Target, mannose-1-phosphate guanylyltransferase: MNSTTTKRPWGSFTRFTDNENSTVKLLNINKGEQLSLQYHMKRSEFWRVISGNPEIIIDEQKYDAKEGDEFNVSAESKHRIGAPYDDVVILEISKGDFDENDIVRLEDKYNRV

Starting binder, a nanobody (VHH) of 119 residues: QVKLQESGGGLVQPGGSLRLSCASSVPISSFLAMGWYRQAPGKQRELVAGISTDGQTGYADSVKGRFTISRDDAKNTVFLQMNSLTTEDTAVYYCNAWGYERGRYRSYWGQGTQVTVSS

Here is the predicted structure of the unmutated complex.
């Protein structure tokens, strides 16, 4: 997902979507919990860490993230967000039609400790 | 070292079928996910079908209903049955495995097998 920042005399704004079909969510993840390890066949996602210190997995990469960190998750990328240290809030913006059958869940093979 | 070897590609007429195989040098149960990707000339590699260790599957819209991914853990092999092929299915098809090894997530790729659909 690409974003565009426009400057104005009062400051600036950043546009993440422009008149397109999208879904915007706040993900609230309690300390010690994590979302499913999964991928989507056709949805891409953008994440911004609103608060907390999530552990983020995207394909082969693992990130110890902090407030303000941003991530682009391609369609088909394996991904997970966990909250090993504190409560986490993530802004999620996804483009395309939501379809529950578009998800392949992998979490049952990667147990939480 | 993990090695993935694809086979079963070739030349086929539109409407035809092919079955791709991907043999793994290690038990495929050791991966979290396996799948088939394809890349046509000048295009990005795209996921065609994926399968988890417990058999959950996913398909790209362009192949849904025509392609079937399956696994045989005893043979350490993942298959892609491709039916009702069209010229738009022409690509190099790559086997992929994804898993967790020694503290890291890793992808493993085969060398690819060419599928050509031509009248």
């Amino acid at each position: 997902m690409n974003s565009t920042t426009t400057k104005r005399p009062w400051g600036s704004f950043t546009r993440f979507t422009d008149n397109e079909n999208s879904t915007v969510k706040l993900l609230n993840i309690n300390k010690g919990e994590q979302l499913s390890l999964q991928y989507h066949m056709k949805r891409s996602e953008f994440w911004r860490v609103i608060s907390g210190n999530p552990e983020i997995i995207i394909d082969e990469q693992k990130y110890d993230a902090k407030e303000g960190d941003e991530f682009n998750v391609s369609a088909e990328s394996k991904h997970r967000i966990g909250a090993p240290y504190d409560d986490v809030v993530i802004l999620e913006i996804s483009k395309g039609d939501f379809d529950e059958n578009d998800i392949v869940r992998l979490e049952d093979k990667y147990n939480r400790v | 070292q993990v090695k993935l070897q694809e086979s079963g590609g070739g030349l086929v007429q539109p409407g035809g079928s092919l079955r791709l195989s991907c043999a793994s040098s290690v038990p495929i149960s050791s991966f979290l996910a396996m799948g088939w990707y394809r890349q046509a000339p000048g295009k990005q590699r795209e996921l065609v079908a994926g399968i988890s260790t417990d058999g959950q599957t996913g398909y790209a819209d362009s192949v849904k209903g025509r392609f079937t991914i399956s696994r045989d853990d005893a043979k350490n092999t993942v298959f892609l049955q491709m039916n009702s092929l069209t010229t738009e299915d022409t690509a190099v098809y790559y086997c992929n495995a994804w898993g967790y090894e020694r503290g890291r997530y890793r992808s493993y790729w085969g060398q690819g097998t060419q599928v050509t659909v031509s009248s």

The site of interest on the target spans strands and loops. The strands contribute residues such as Tyr39, Ile57, Arg80 and Val104, while the loops contribute Lys42, Asp59, Glu60, Lys78 and the run from Leu106 to Asn111. Numbering is sequential along each chain and follows no antibody scheme.

All structures and binding effects here are computed, and however plausible, none has been measured. Each design applies one or more swaps to the working design, the best binder so far. At first this is the starting nanobody, which the modelling cannot place reliably on the target, so its residues have no known partners.

## Design 1: S52M/T53D/Y100I

In the binder's CDR2, Ser52 becomes a long, nonpolar methionine and Thr53 an acidic aspartate, while Tyr100 in CDR3 becomes isoleucine. Together the swaps are predicted to diminish binding. The pose stays uncertain, and no single swap can be blamed.

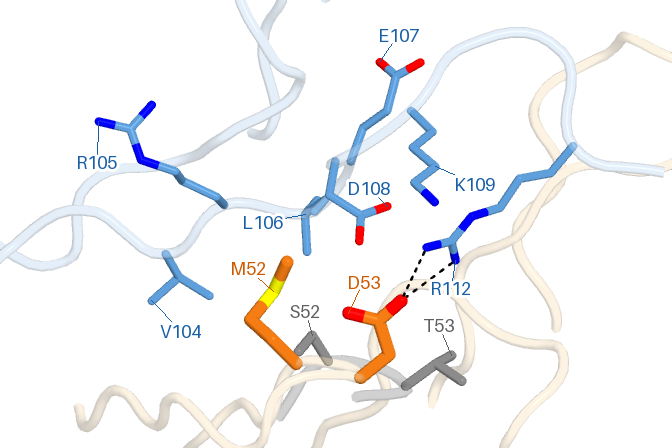
S52M and T53D are shown with target Arg105, Leu106, Glu107 and Lys109, with old side chains gray, new ones orange and target residues blue. Each close-up shows one of several predicted models, with close polar atoms joined by dashes; some don't hold up in repeat predictions, and the text doesn't count them.

## Design 2: N96A

Alanine removes the polar amide of Asn96 in the binder's CDR3. This is predicted to be damaging. With neither version settled on the target, contacts offer no explanation.

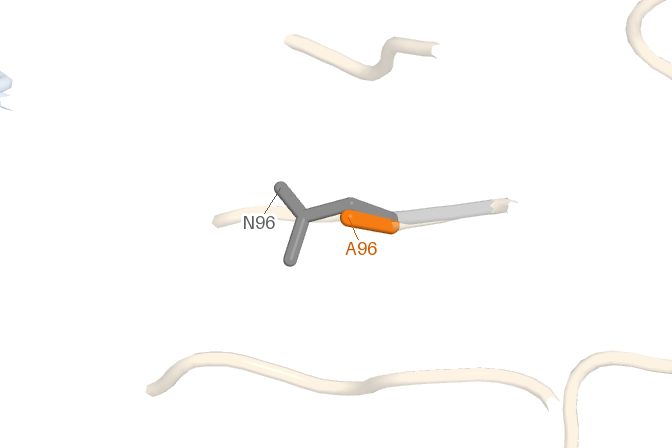
N96A is shown with the old binder laid onto the new pose and no target residue close enough to draw.

## Design 3: L32V/Y59W/W98L

Binder Leu32 in CDR1 and Trp98 in CDR3 both shrink, while Tyr59 in CDR2 grows into tryptophan. The combination is predicted to diminish binding, and rearranging the bulk this way yields no dependable pose.

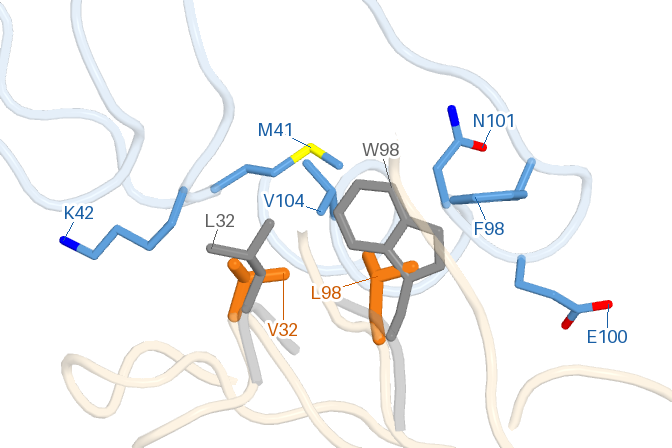
W98L and L32V are shown with target Met41, Lys42, Phe98 and Val104, the old binder laid onto the new pose.

## Design 4: Y105K

A flexible, positively charged lysine replaces the aromatic Tyr105 of the binder's CDR3. The prediction is that the swap is damaging. The ring or its hydroxyl may be useful, though no trustworthy contacts show this.

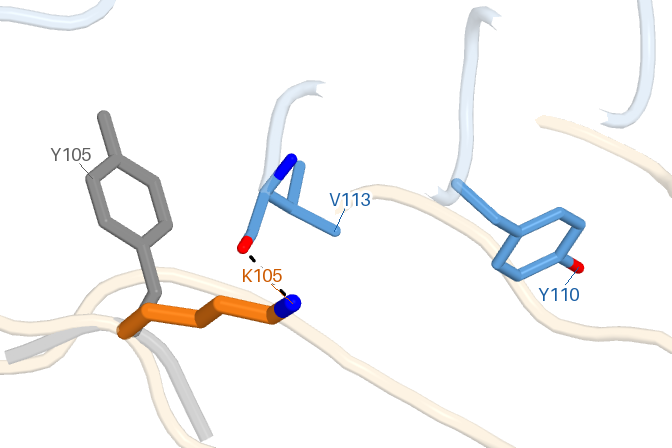
Y105K is shown with target Tyr110 and Val113, the old binder laid onto the new pose.

## Design 5: S52H

Binder Ser52 changes alone, trading its small hydroxyl side chain for an imidazole ring. Histidine is predicted to diminish binding, and the nanobody's placement remains too uncertain to say why.

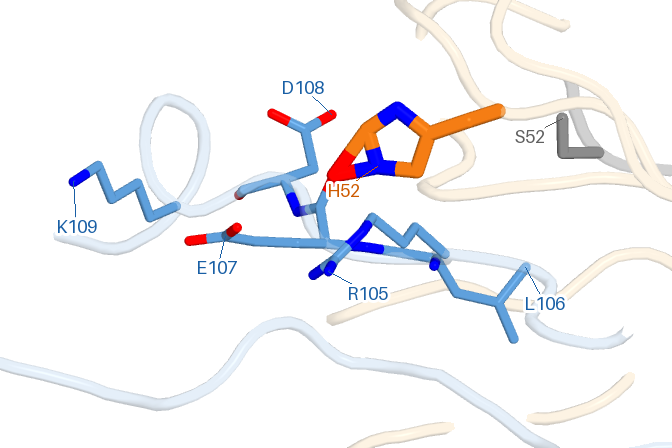
S52H is shown with the target stretch from Arg105 to Lys109.

## Design 6: G50W

Gly50 in the binder's CDR2 has no side chain, and tryptophan gives it the largest available. The swap is predicted to be damaging. Crowding is conceivable, but there is no reliable complex in which to check.

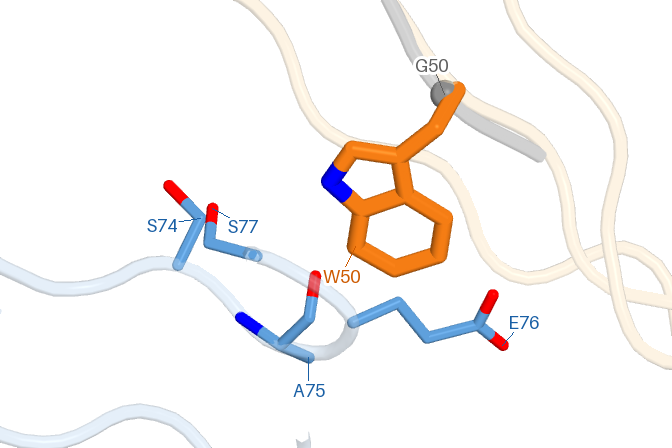
G50W is shown with target Ser74, Ala75, Glu76 and Ser77, the old binder laid onto the new pose.

## Design 7: S52D

Aspartate puts a compact negative charge in place of binder Ser52. Like histidine, it is predicted to diminish binding and leaves the pose unresolved. Two chemically different replacements suggest that serine suits this position, for reasons the contacts do not reveal.

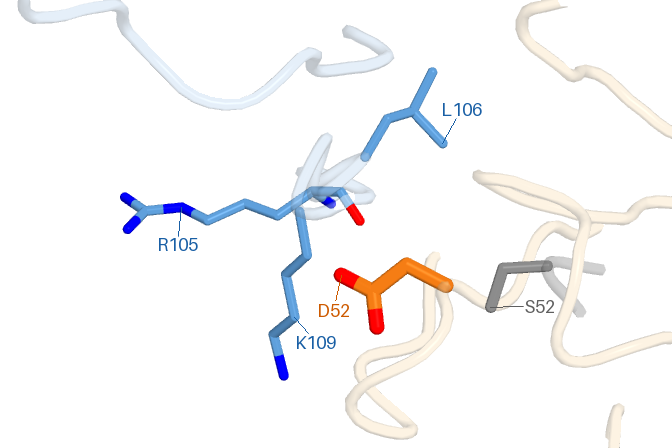
S52D is shown with target Arg105, Leu106 and Lys109.

## Design 8: L32Y/G50A/Y59F

The binder gains an aromatic ring at Leu32 and a methyl group at Gly50, and Tyr59 loses its hydroxyl. This set is predicted to be damaging. No clear binding mode emerges, and the three effects cannot be separated.

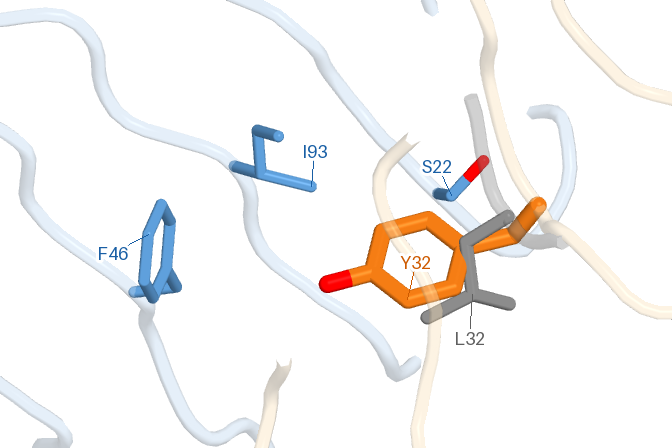
L32Y is shown with target Ser22, Phe46 and Ile93, the old binder laid onto the new pose.

## Design 9: T53I/G58H/Y105V

Branched hydrophobic residues replace binder Thr53 and Tyr105, and histidine replaces Gly58 in CDR2. Binding is predicted to diminish, again without a credible pose. Tyr105 is lost here as in design 4, but the accompanying swaps may matter just as much.

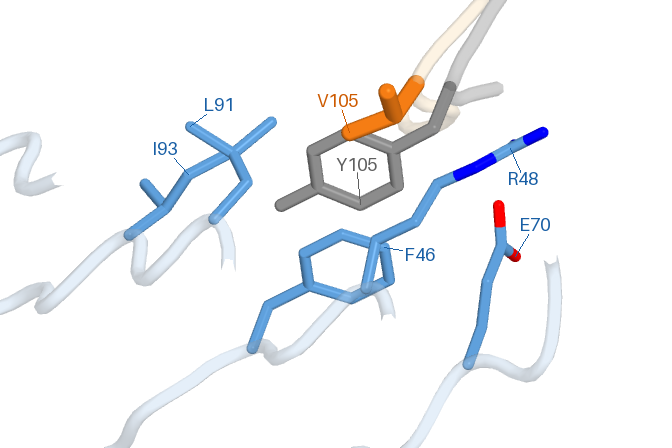
Y105V is shown with target Phe46, Arg48, Leu91 and Ile93, the old binder laid onto the new pose.

## Design 10: T57V

Valine keeps the shape of Thr57 in the binder's CDR2 but exchanges its hydroxyl for a methyl. The swap is predicted to be tolerated, with essentially no change. The hydroxyl seems dispensable in this still unplaced binder, but with nothing gained, threonine stays.

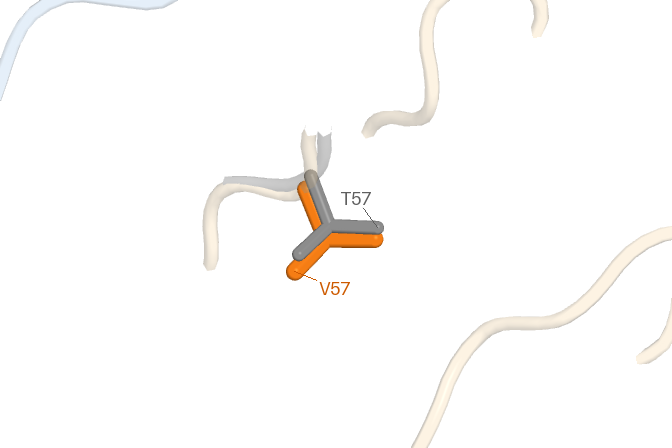
T57V is shown with no target residue near enough to draw.

## Design 11: S52T/D54G/G58S

Three swaps fall in the binder's CDR2: Ser52 gains a methyl, Asp54 loses its acidic side chain, and Gly58 becomes serine. They are predicted to be damaging. Moving a glycine can alter a loop's shape, but the uncertain pose leaves the cause open, and the starting sequence remains the working design.

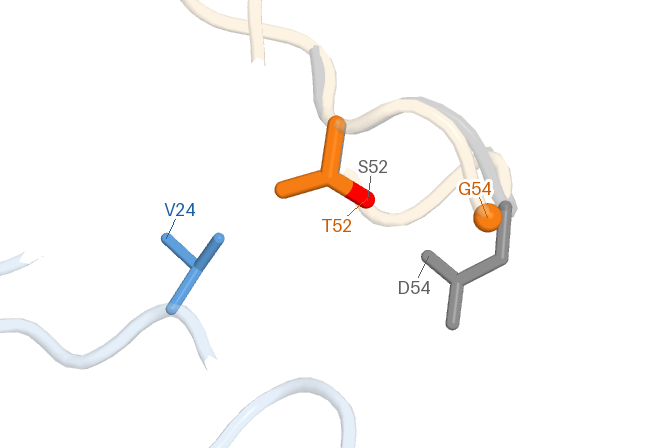
S52T and D54G are shown with target Val24, the old binder laid onto the new pose.

## Design 12: D54E

Glutamate keeps the negative charge of binder Asp54, which has no known partner, and extends it by one methylene. This is predicted to boost binding, and D54E enters the working design.

The nanobody can now be placed on the target, yet Glu54 itself makes no lasting contact with it. The benefit may be indirect, perhaps through the shape of CDR2, since the residue's own contacts do not account for it.

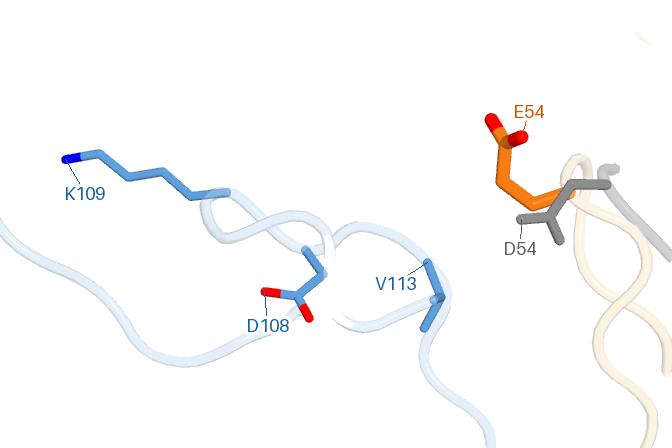
D54E is shown with target Asp108, Lys109 and Val113.

## Design 13: A33D

Ala33 in the binder's CDR1 rests against target Leu106, and aspartate adds a carboxylate there. The swap is predicted to be highly advantageous and joins D54E in the working design.

Asp33 keeps the Leu106 contact and also packs against target Tyr39 and Lys78, forming a hydrogen bond with the tyrosine and a salt bridge with the lysine. A short acid probably suits this spot because it finds a hydrogen-bond donor and an opposite charge side by side, neither of which alanine's methyl can use.

The surroundings adjust too. Binder Trp98 gains a hydrogen bond to target Glu60, while binder Tyr37 and Ser107 lose theirs to target Lys78 and Glu60, respectively.

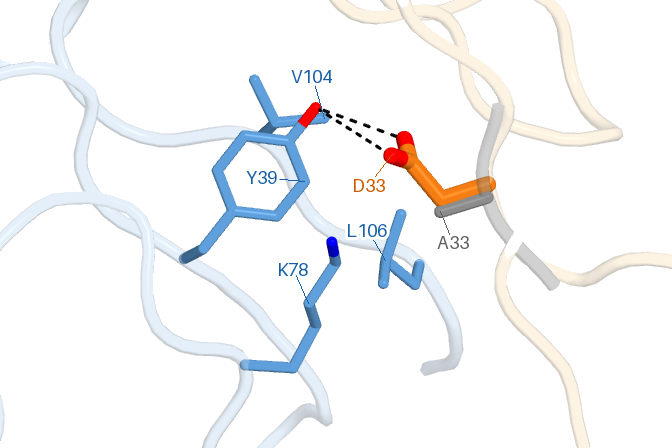
A33D is shown with target Tyr39, Lys78, Val104 and Leu106.

## Design 14: W98Y

Binder Trp98 lies against target Leu37, Asp59, Lys78 and Leu106 and hydrogen-bonds to Glu60. Tyrosine, a smaller aromatic, is predicted to be tolerated, leaving binding about level, so the working design keeps tryptophan.

Tyr98 gives up Leu37 and the Glu60 bond, retains the other packing, and hydrogen-bonds to the backbone of target Asp59. Binder Tyr105 picks up target Leu37 and a hydrogen bond to Arg80, and binder Tyr37 regains its bond to target Lys78. Gains and losses appear to cancel.

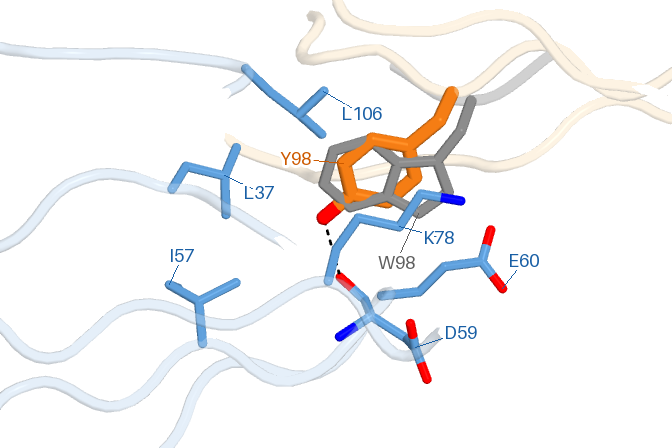
W98Y is shown with target Leu37, Asp59, Glu60, Lys78 and Leu106.

## Design 15: L32V/G58K/S107R

These binder positions make only glancing contacts: Leu32 with target Leu37 and Leu106, Gly58 with Met41 and Val104, and Ser107 in CDR3 with Glu60. Shortening the first and placing long, basic side chains at the other two is predicted to diminish binding sharply.

The complex loses its defined pose. Lysine may crowd the hydrophobic surface beside Gly58, though any of the swaps could be responsible. A light contact does not necessarily make a position free to change.

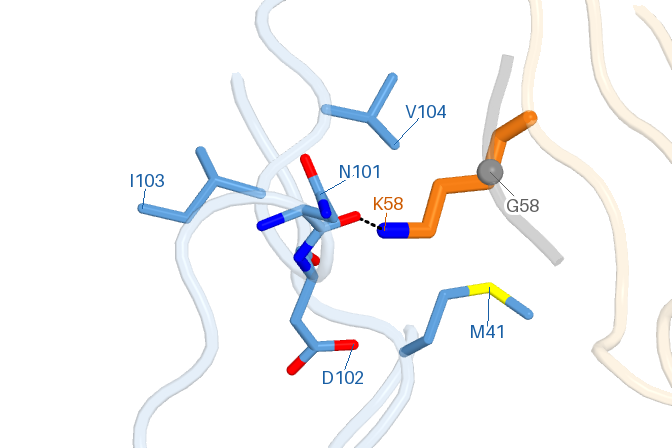
G58K is shown with target Met41, Asp102, Ile103 and Val104.

## Design 16: N96Y/Y100G/Y105E

In the binder's CDR3, Asn96 grazes target Lys78, Tyr100 grazes Lys62, and Tyr105 packs against Ile57 and Glu60. Replacing them with tyrosine, glycine and glutamate, respectively, is predicted to be severely damaging.

No reliable pose survives. Removing two existing rings probably costs packing, and Glu105 could be repelled by target Glu60, but these effects cannot be separated from the added bulk at position 96.

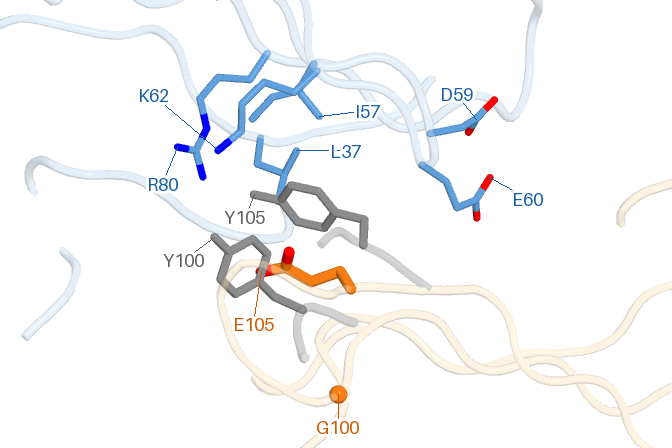
Y105E and Y100G are shown with target Ile57, Glu60, Lys62 and Arg80, the variant laid onto the earlier design's pose.

## Design 17: T53S/W98Y/S107N

Binder Thr53, which has no persistent target contact, becomes serine, and Ser107, which brushes target Glu60, becomes asparagine. Trp98, bonded to Glu60 and packed against Leu37, Asp59, Lys78 and Leu106, again becomes tyrosine. The trio is predicted to be advantageous, and all three swaps pass into the working design.

Tyr98 makes the same contacts as in design 14. Asn107 uses its backbone to hydrogen-bond to target Glu60, and Ser53 lightly touches target Glu107. Elsewhere, binder Ser29 and Ser30 form backbone hydrogen bonds with target Lys109 and Tyr110, and binder Glu54 now packs against target Glu107.

The benefit may come from a closer fit along that target loop. Since W98Y alone was neutral, the other swaps probably contribute, separately or in concert with it.

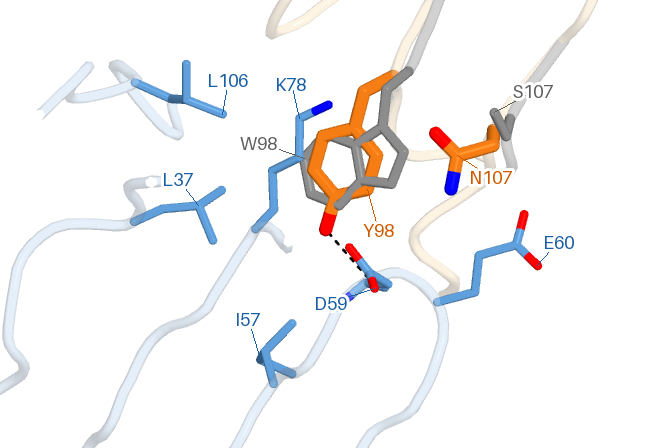
W98Y and S107N are shown with target Leu37, Asp59, Glu60, Lys78 and Leu106.

## Design 18: S52D/Y59W/Y105Q

Binder Ser52 skims target Arg105 and Leu106, and Tyr59 skims Met41. Binder Tyr105 now packs against target Ile57 and Asp108 and hydrogen-bonds to Arg80, Asp108 and Asn111. Swapping in aspartate, tryptophan and glutamine, respectively, is predicted to diminish binding greatly.

The pose becomes uncertain again. Glutamine can form hydrogen bonds but lacks tyrosine's reach and flat packing surface, which is one plausible cause. S52D was also unfavorable alone, however, so the blame may be shared.

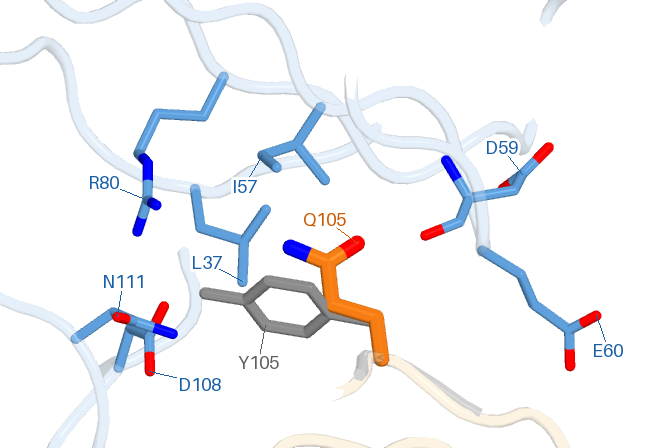
Y105Q is shown with target Ile57, Arg80, Asp108 and Asn111, the variant laid onto the earlier design's pose.

## The resulting nanobody

Design 17 is the best overall, carrying A33D/T53S/D54E/W98Y/S107N. It has a confidently modelled interface and is predicted to bind far better than the start.

Its sequence: QVKLQESGGGLVQPGGSLRLSCASSVPISSFLDMGWYRQAPGKQRELVAGISSEGQTGYADSVKGRFTISRDDAKNTVFLQMNSLTTEDTAVYYCNAYGYERGRYRNYWGQGTQVTVSS

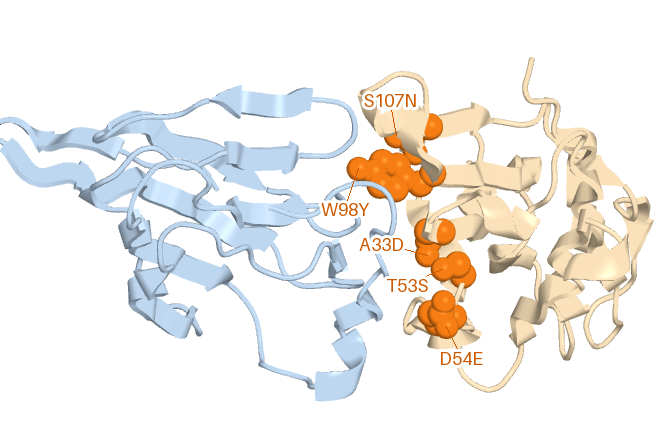
The whole final complex is shown with the target pale blue, the binder pale orange and side chains that differ from the start as orange spheres.

## What this target wants

Above all, the predictions favor a short acid at binder position 33, pairing with target Lys78 and Tyr39 beside Leu106. Glutamate is preferred over aspartate at binder position 54, although the reason is unclear.

In CDR3, they favor aromatics that can also hydrogen-bond. Tyrosine or tryptophan at 98 covers target Asp59, Lys78 and Leu106, Tyr100 meets target Tyr110 and Asn111, and Tyr105 links target Ile57, Arg80, Asp108 and Asn111. Ser53 and Asn107 are supported only as a set with Tyr98.

Other modelled contacts are worth preserving, though no swap tests them alone. Binder Ser29, Ser30 and Leu32 hold the target's Lys109–Tyr110 segment, and Gln56 bonds to the backbone of target Ile103 and Arg105. In the framework, Leu47 packs against target Tyr39, Met41 and Glu76, and Asp61 forms a salt bridge with target Lys42, although binder Lys64 puts a like charge nearby.

The predictions argue against replacing binder Ser52 or Tyr105, trimming Asn96 to alanine, or putting tryptophan at Gly50. Changes at binder Leu32, Gly58 and Tyr59 also call for caution, though they appear only within unfavorable combinations.